# Side-chain replacements in a minibinder against a Bacillota phosphoesterase

Target, a phosphoesterase from Bacillota (possibly one domain of it): MRVLVISDTHKKHENLKVVLERVSPVDLVIHLGDAEGYEDYIGELCGCPLEIVAGNNDFFSSLPREKEIMAGNYRVFMTHGHYYYVGSGIEDLKREALARGADVAMFGHTHIPLIEYGDGIVVMNPGSISYPRQEGKRPSYILMDIDKKGVAHYEIEYL

Starting binder, 78 residues: GPMSEEERESLRGLLAKIRETDAQIVAVTDRLRAQARSPDAGSPRGREQMEQNERRLLELNALFDWYWDALAAWRASQ

In silico complex, binder last:
Amino acid sequence: MRVLVISDTHKKHENLKVVLERVSPVDLVIHLGDAEGYEDYIGELCGCPLEIVAGNNDFFSSLPREKEIMAGNYRVFMTHGHYYYVGSGIEDLKREALARGADVAMFGHTHIPLIEYGDGIVVMNPGSISYPRQEGKRPSYILMDIDKKGVAHYEIEYL
Amino acid sequence: GPMSEEERESLRGLLAKIRETDAQIVAVTDRLRAQARSPDAGSPRGREQMEQNERRLLELNALFDWYWDALAAWRASQ
Repeated sequence: MRVLVISDTHKKHENLKVVLERVSPVDLVIHLGDAEGYEDYIGELCGCPLEIVAGNNDFFSSLPREKEIMAGNYRVFMTHGHYYYVGSGIEDLKREALARGADVAMFGHTHIPLIEYGDGIVVMNPGSISYPRQEGKRPSYILMDIDKKGVAHYEIEYL
Repeated sequence: GPMSEEERESLRGLLAKIRETDAQIVAVTDRLRAQARSPDAGSPRGREQMEQNERRLLELNALFDWYWDALAAWRASQ
């Protein structure tokens, strides 16, 4: 099972089109917010199921602020992250995800890719596929590949 | 070498500003969601208030980016 994890696409989708061609076939796309009204268009581009949450720029959206889904046998807690102050650290988010019994916590908002293992949970941010935040940083995404034994493998990918 | 008190205080200052900016983003986002569901969302006053908060959110996002760049520069200097 291949899960493509993206975030913070805003109003720019050319890099998403490139990534979808590169990594297909994809079984699930997870989007951590700031789609800015393009969620239906993103769903059309993906051509597979899309799980998505609202970011801080999605104030007219009916999208949920946060969501718990299953990817294989992994319970995934999805949030854009601003409600957990992820700009100053991930401890509040990690605490909440652990309290919910999540195996994986996924967030966006910072436009900075991250995978952190520990304490019985994996916390990750795919970064922004559209607007990477620091000079010299490339657009990024995460691949979550679940093997035949049901074990997930995570990798930050760059354009 | 170990971080000086001046360096520690600079880092704490940057993290505090980032956290404060996130808190303001949360407050403005919640206000926009409430305004969008308000009975007077389509009125001239409702539209003006939403535009003001939308503009404020853009400013806060830019400020968040600026502090993140400052934090990255701080980390690179260590």

The binder laid two helices across a site made mostly of loops. Helix 1 ran from the target's Tyr85 and Gly87, past Tyr83 and Arg65, to Phe59 and Phe60. Helix 2 returned over the target's Asn56 and Asn57 toward His109, Thr110, Ile112 and Arg133.

All structures and binding changes here were computed, not measured. Each trial was made on the best design so far, the template, and compared with it.

## Trial 1: Asp22→Asn

Asp22→Asn gave a weaker predicted binder. In helix 1, Asp22 had rested on the target's Tyr85 and hydrogen-bonded to His109 and the Gly87 backbone. The variant could not be placed reliably. Since the amide is nearly the same size, those bonds may depend on the carboxylate.

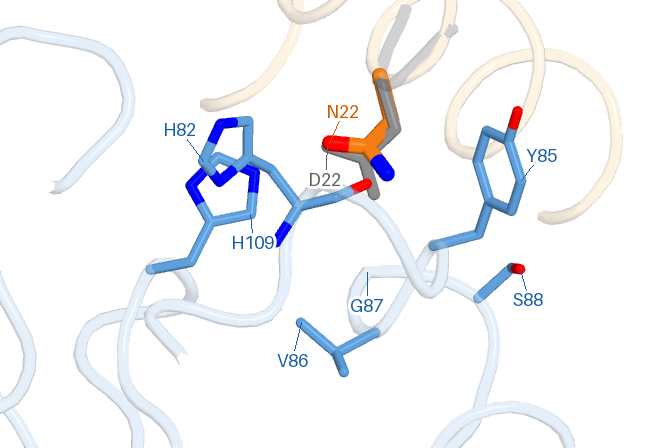
Asp22→Asn overlaid on the template's pose near target Tyr85, Gly87 and His109, with the old side chain gray, the new one orange and target residues blue. Throughout, dashed lines are the polar contacts of just the one model drawn; only those that persist from model to model count as bonds in the text.

## Trial 2: Ile18→Gly and Asn61→Thr

With Ile18→Gly and Asn61→Thr, predicted affinity fell, and the pose became uncertain. Ile18 had touched the target's Gly87, while Asn61 hydrogen-bonded to its Asn56 and Asn57. Glycine removes the side chain and threonine has less reach, so either could have been responsible.

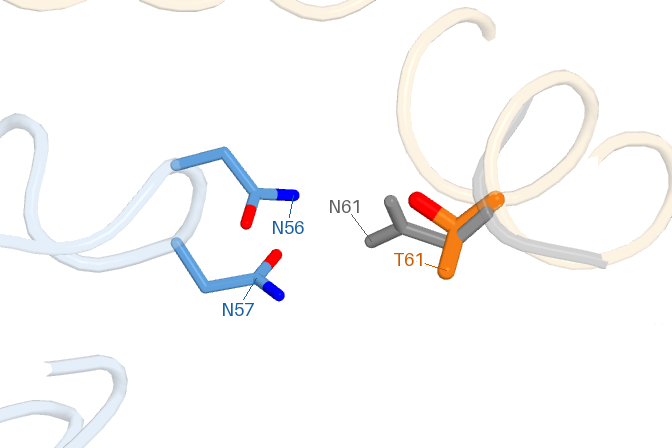
Asn61→Thr overlaid on the template's pose, beside target Asn56 and Asn57.

## Trial 3: Trp68→Met and Ala72→Gln

Trp68→Met with Ala72→Gln seemed to help modelled binding greatly. In helix 2, Met68 kept the tryptophan's contacts with target Gly87, Thr110 and Arg133, while Gln72 took over target Ile112. Binder Leu15 also reached the target's Ser88, and binder Asp69 formed a salt bridge to Arg133. A slimmer, flexible side chain may have let the helix settle, though neither replacement was tested alone. This became the template.

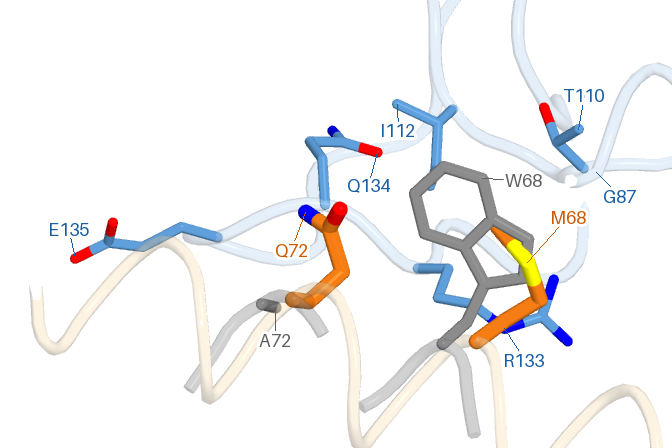
Trp68→Met and Ala72→Gln, with target Gly87, Thr110, Ile112 and Arg133.

## Trial 4: Asp65→Ala

Asp65→Ala made a better predicted binder and was carried forward. The target's Arg133 lost its salt bridges to both Asp65 and Asp69, but binder Thr29 gained a hydrogen bond to the target's Asn56 backbone, and binder Phe64 reached target Thr110. Improved seating may have outweighed the ion pairs, which must pay for shedding water.

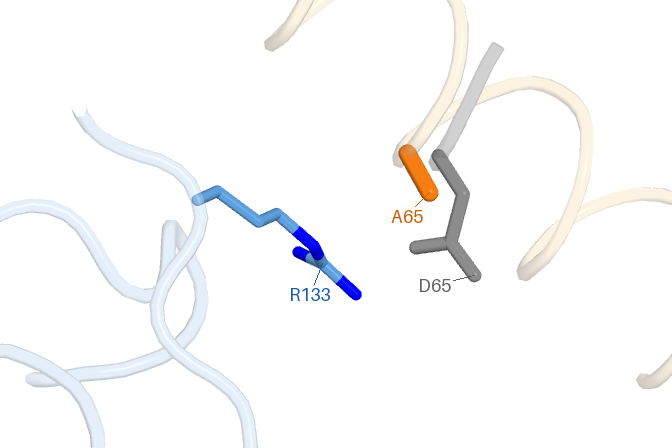
Asp65→Ala beside target Arg133.

## Trial 5: Arg33→Phe

For Arg33→Phe, computed affinity stayed about level, so the template stood. The ring kept the contact with target Phe59 and removed a positive charge from beside target Arg65. Binder Arg37 also gained hydrogen bonds to the target backbone at Phe59 and Ser61. The contacts did not explain why no benefit followed.

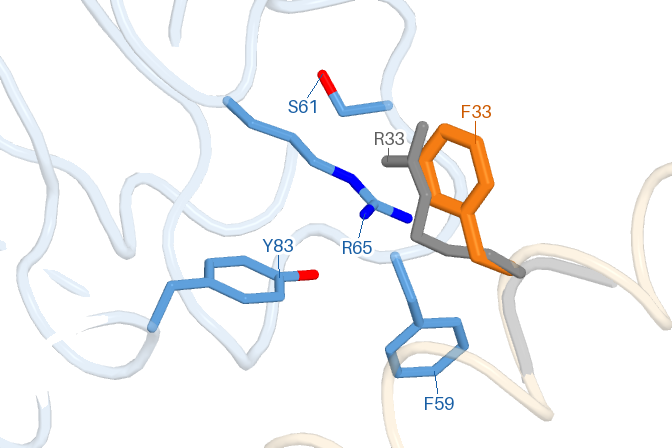
Arg33→Phe, with target Phe59, Ser61 and Arg65.

## Trial 6: Met68→Lys

Met68→Lys appeared to hurt predicted binding badly, leaving no dependable pose. In the template, Met68 lay against target Gly87, Thr110, Ile112 and Arg133. Lysine is similarly long, but would probably bring a positive charge into that packing, next to the arginine.

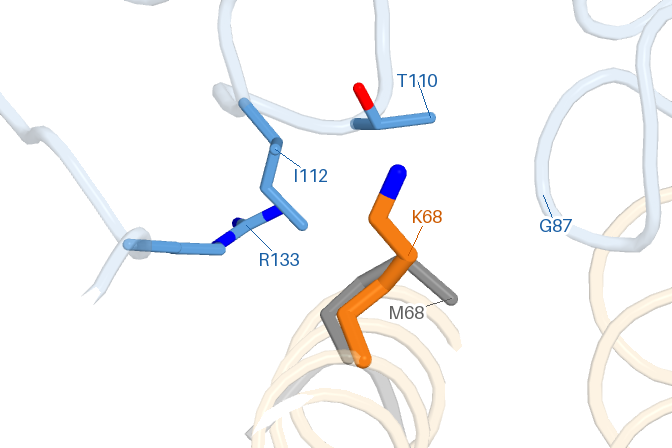
Met68→Lys superimposed on the template's pose, among target Gly87, Thr110, Ile112 and Arg133.

## Trial 7: Asn61→Asp

Asn61→Asp was predicted to be neutral and was not kept. Aspartate preserved the hydrogen bonds to target Asn56 and Asn57, and binder Arg37 picked up the target's Ser61 backbone. Shape and hydrogen bonding apparently mattered more here than charge.

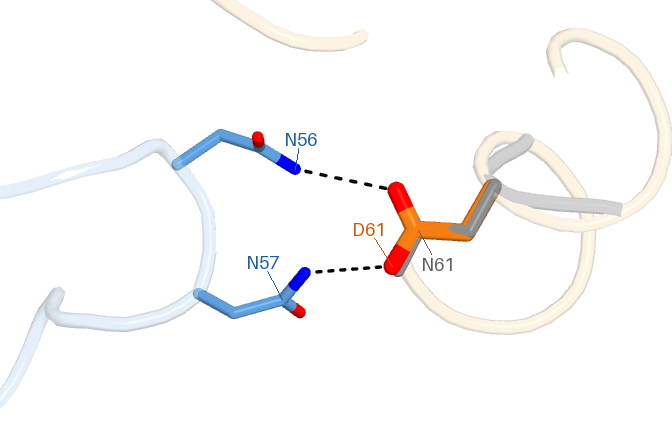
Asn61→Asp, with target Asn56 and Asn57.

## Trial 8: Asp22→Asn and Ile25→Asn

With Asp22→Asn and Ile25→Asn, predicted affinity fell sharply, and no convincing complex emerged. Ile25 had lain against the target's Asn56. The loss exceeded that from Asp22→Asn alone, suggesting that nonpolar packing at binder position 25 contributed as well.

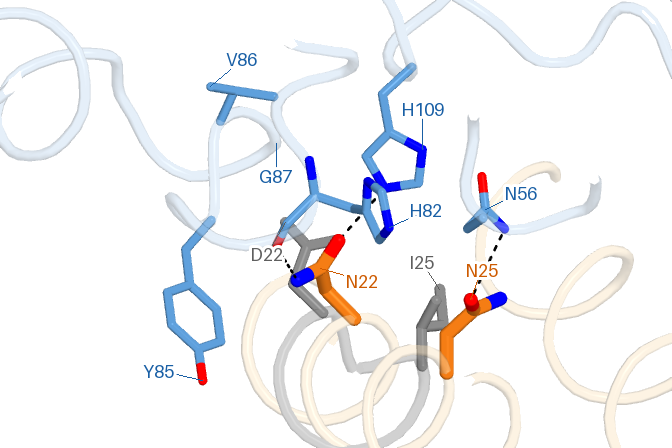
Asp22→Asn and Ile25→Asn, with target Asn56, Tyr85, Gly87 and His109.

## Trial 9: Arg33→Leu and Asp69→Ser

Arg33→Leu with Asp69→Ser gave a much poorer predicted binder, of uncertain placement. Arg33 had leaned on target Phe59 and Arg65, and Asp69 by now formed a salt bridge with target Lys137. Serine cannot supply that charge, but the leucine may also have been costly.

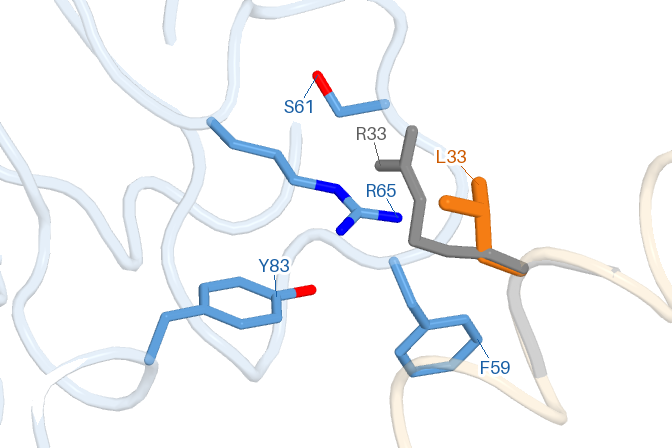
Arg33→Leu overlaid on the template's pose, near target Phe59 and Arg65.

## Trial 10: Asp30→Glu and Ala65→Val

Asp30→Glu with Ala65→Val seemed very damaging to modelled binding. Glu30 kept the salt bridge to target Arg65 and the hydrogen bond to target Tyr83, and Val65, like alanine, only grazed target Arg133. The losses lay elsewhere: binder Met68 left the target's Ile112 and Arg133, and binder Asp69 left Lys137. Either the longer acid or the β-branched valine, a poorer helix former, could have shifted helix 2.

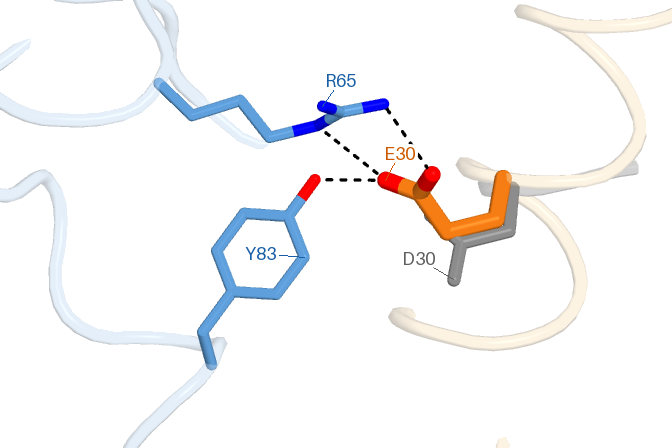
Asp30→Glu, with target Arg65 and Tyr83.

## Trial 11: Arg33→Leu and Ala36→Glu

For Arg33→Leu with Ala36→Glu, computed affinity dropped steeply, and the binding mode was unresolved. Ala36 had sat on the target's Phe60, probably an unfavorable neighbor for a carboxylate. However, both variants carrying Leu33 fared badly, so the glutamate could not be singled out.

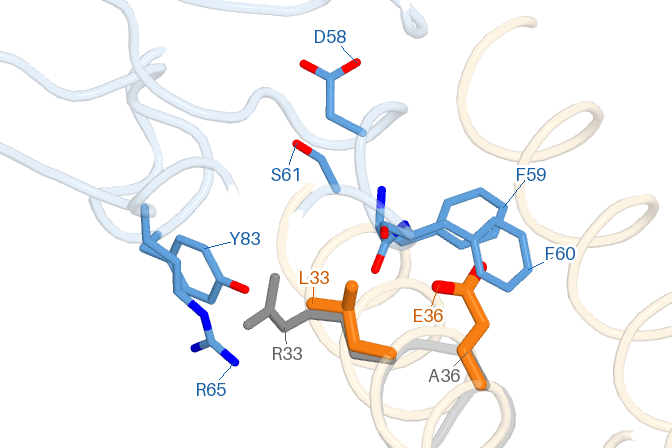
Arg33→Leu and Ala36→Glu laid onto the template's pose, with target Phe59, Phe60 and Arg65.

## Trial 12: Ala23→Gly and Glu54→Asp

Ala23→Gly with Glu54→Asp produced a weaker predicted binder. Glu54 had rested against target Phe59, which the shorter aspartate hardly reached. Binder position 23 only brushed target Tyr85 either way, though glycine could have destabilized helix 1.

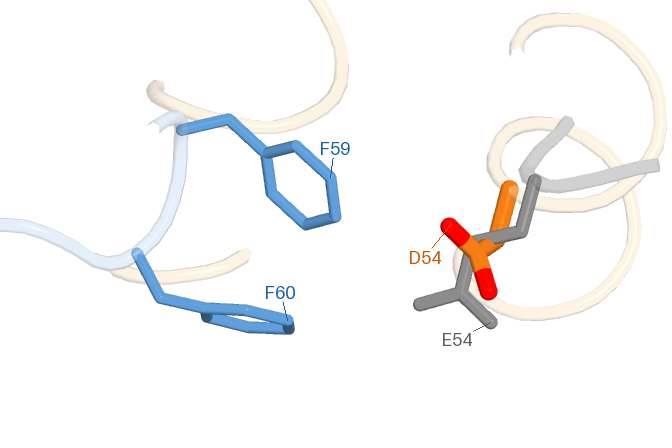
Glu54→Asp, with target Phe59 and Phe60.

## Trial 13: Ile18→Leu and Phe64→Tyr

Ile18→Leu with Phe64→Tyr seemed to matter little for predicted binding, and the template was unchanged. Leu18 kept target Gly87 but lost Ser88. Tyr64 added a hydrogen bond to the Gly87 backbone but gave up target Thr110, and binder Met68 slipped off Gly87. Gains and losses may have cancelled.

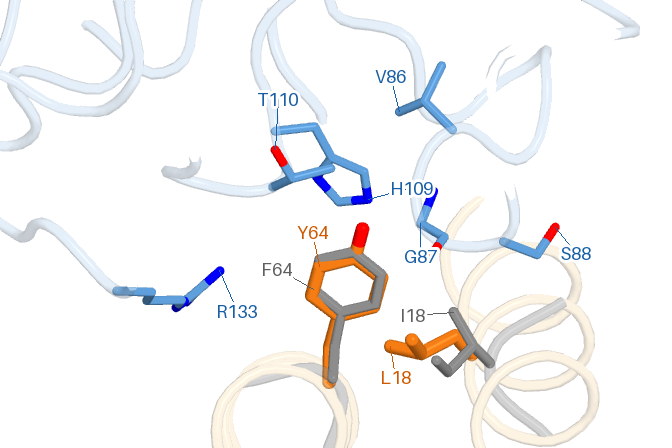
Phe64→Tyr and Ile18→Leu, with target Gly87, Ser88, His109 and Thr110.

## Trial 14: Ala36→Val and Asp69→Glu

With Ala36→Val and Asp69→Glu, predicted affinity rose, and both entered the template. Val36 covered target Phe59 as well as Phe60. Glu69 held the bridge to target Lys137 while lying along Arg133. Binder Ala65 also closed on Arg133, and binder Arg37 bonded to the target's Ser61 backbone. Extra reach with unchanged chemistry plausibly helped at one or both positions.

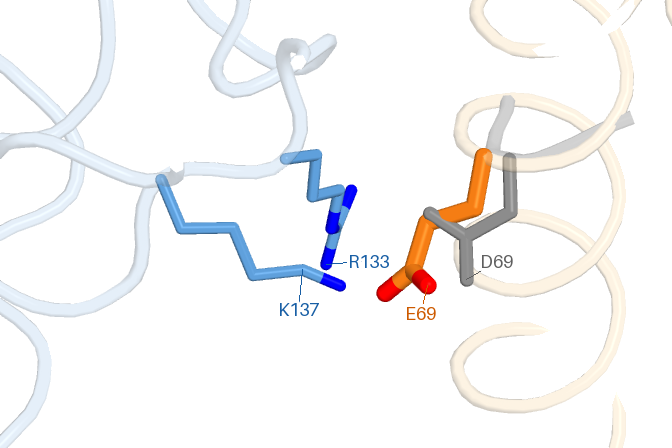
Asp69→Glu, with target Arg133 and Lys137.

## Trial 15: Arg33→Gln and Leu71→Gln

Arg33→Gln with Leu71→Gln was computed as a neutral change and was not adopted. Gln33 stayed on target Phe59 without the like-charge approach to Arg65. Gln71 hydrogen-bonded to the backbone of target Gly87, a residue the leucine had scarcely met. Binder Arg37 lost its bond to target Ser61, perhaps offsetting this.

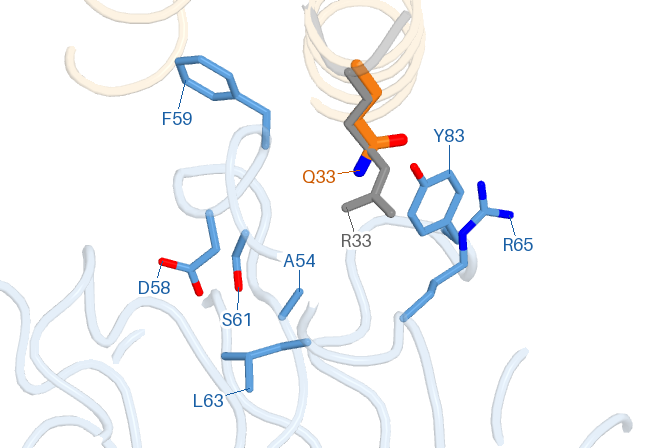
Arg33→Gln, with target Phe59, Ser61 and Arg65.

## Trial 16: Gln72→Lys

Gln72→Lys appeared to weaken modelled binding severely, and no trustworthy pose remained. Gln72 had contacted target Ile112 and Gln134. With the target's Arg133 and Lys137 nearby, charge repulsion was a likely cause, as with lysine at binder position 68.

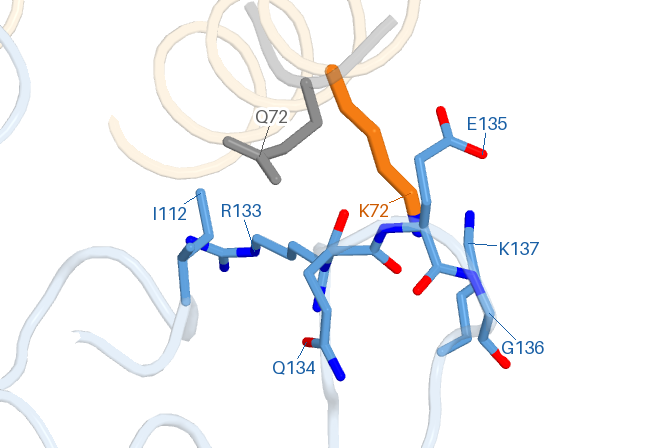
Gln72→Lys superimposed on the template's pose, near target Ile112, Arg133, Gln134 and Lys137.

## Trial 17: Phe64→Trp

For Phe64→Trp, predicted affinity fell a long way. The indole kept target His109 and Thr110 but traded Gly87 for Arg133. Binder Met68 lost Thr110 and Ile112, and binder Ala65 lost Arg133, although binder Glu54 gained target Phe60. Since tyrosine had been tolerated, the wider double ring probably displaced its neighbors.

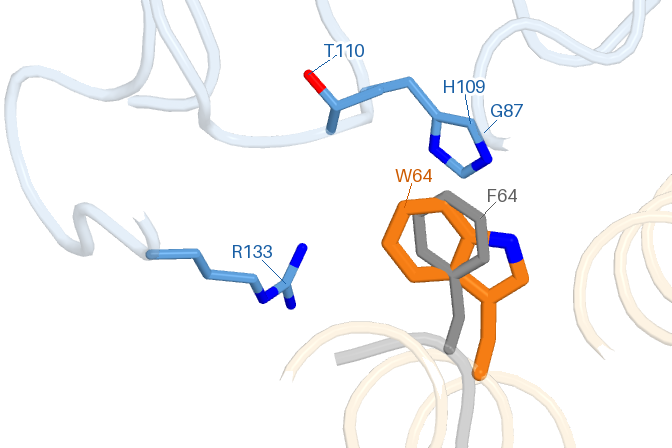
Phe64→Trp, with target Gly87, His109, Thr110 and Arg133.

## Trial 18: Arg33→Phe and Gln72→Leu

Arg33→Phe with Gln72→Leu left predicted binding about the same and was not kept. Phe33 only skimmed target Phe59 and Arg65. Leu72 held target Ile112 and exchanged Gln134 for Arg133, from which binder Ala65 and Met68 withdrew. Position 72 thus seemed to accept an uncharged side chain, polar or not.

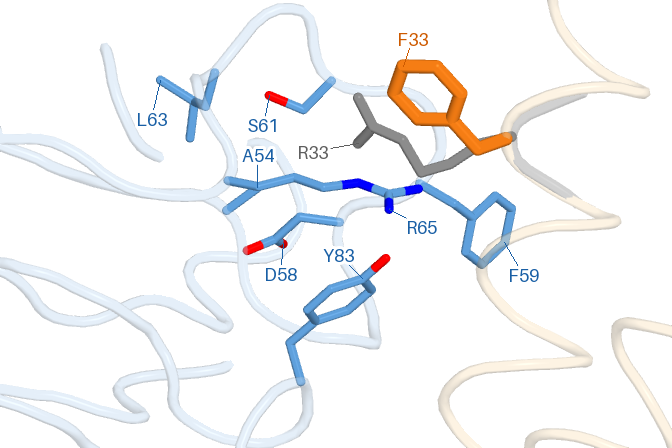
Arg33→Phe, with target Phe59, Arg65 and Tyr83.

## The design with Ala36→Val, Asp65→Ala, Trp68→Met, Asp69→Glu and Ala72→Gln

The best design came from trial 14. It was predicted to bind far better than the start, with a confidently modelled interface.

Its sequence: GPMSEEERESLRGLLAKIRETDAQIVAVTDRLRAQVRSPDAGSPRGREQMEQNERRLLELNALFAWYMEALQAWRASQ

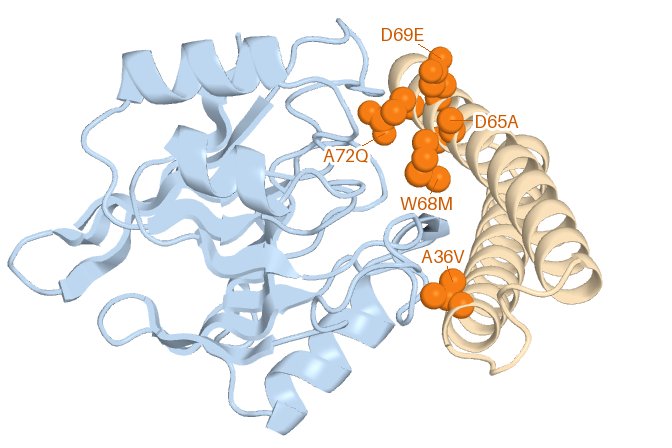
The whole final complex, with the target pale blue, the binder pale orange and side chains that differ from the start as orange spheres.

## What this target wants from a binder

On helix 1, the predictions favored aspartate at 22, facing the target's Gly87 backbone and His109. The best design also kept aliphatic side chains at 18, 25 and 26, with Arg19 and Asp30 paired to target Asp92 and Arg65, respectively. It covered the target's Phe59 and Phe60 with a small nonpolar residue at 36, helped at Phe59 by binder Leu32, Glu54 and Leu57. Position 33 tolerated arginine, phenylalanine or glutamine, while leucine remained suspect.

On helix 2, they favored asparagine or aspartate at 61 for target Asn56 and Asn57, and a single aromatic ring at 64 against target Gly87 and His109. Around the target's Ile112, Arg133 and Lys137, the preferred combination was alanine at 65, methionine at 68, glutamate at 69 and glutamine or leucine at 72.

The clearest things to avoid, on these predictions, were lysine at 68 or 72, tryptophan at 64 and asparagine at 22. A salt bridge was not always worth keeping, since predicted binding improved when the binder gave up Asp65.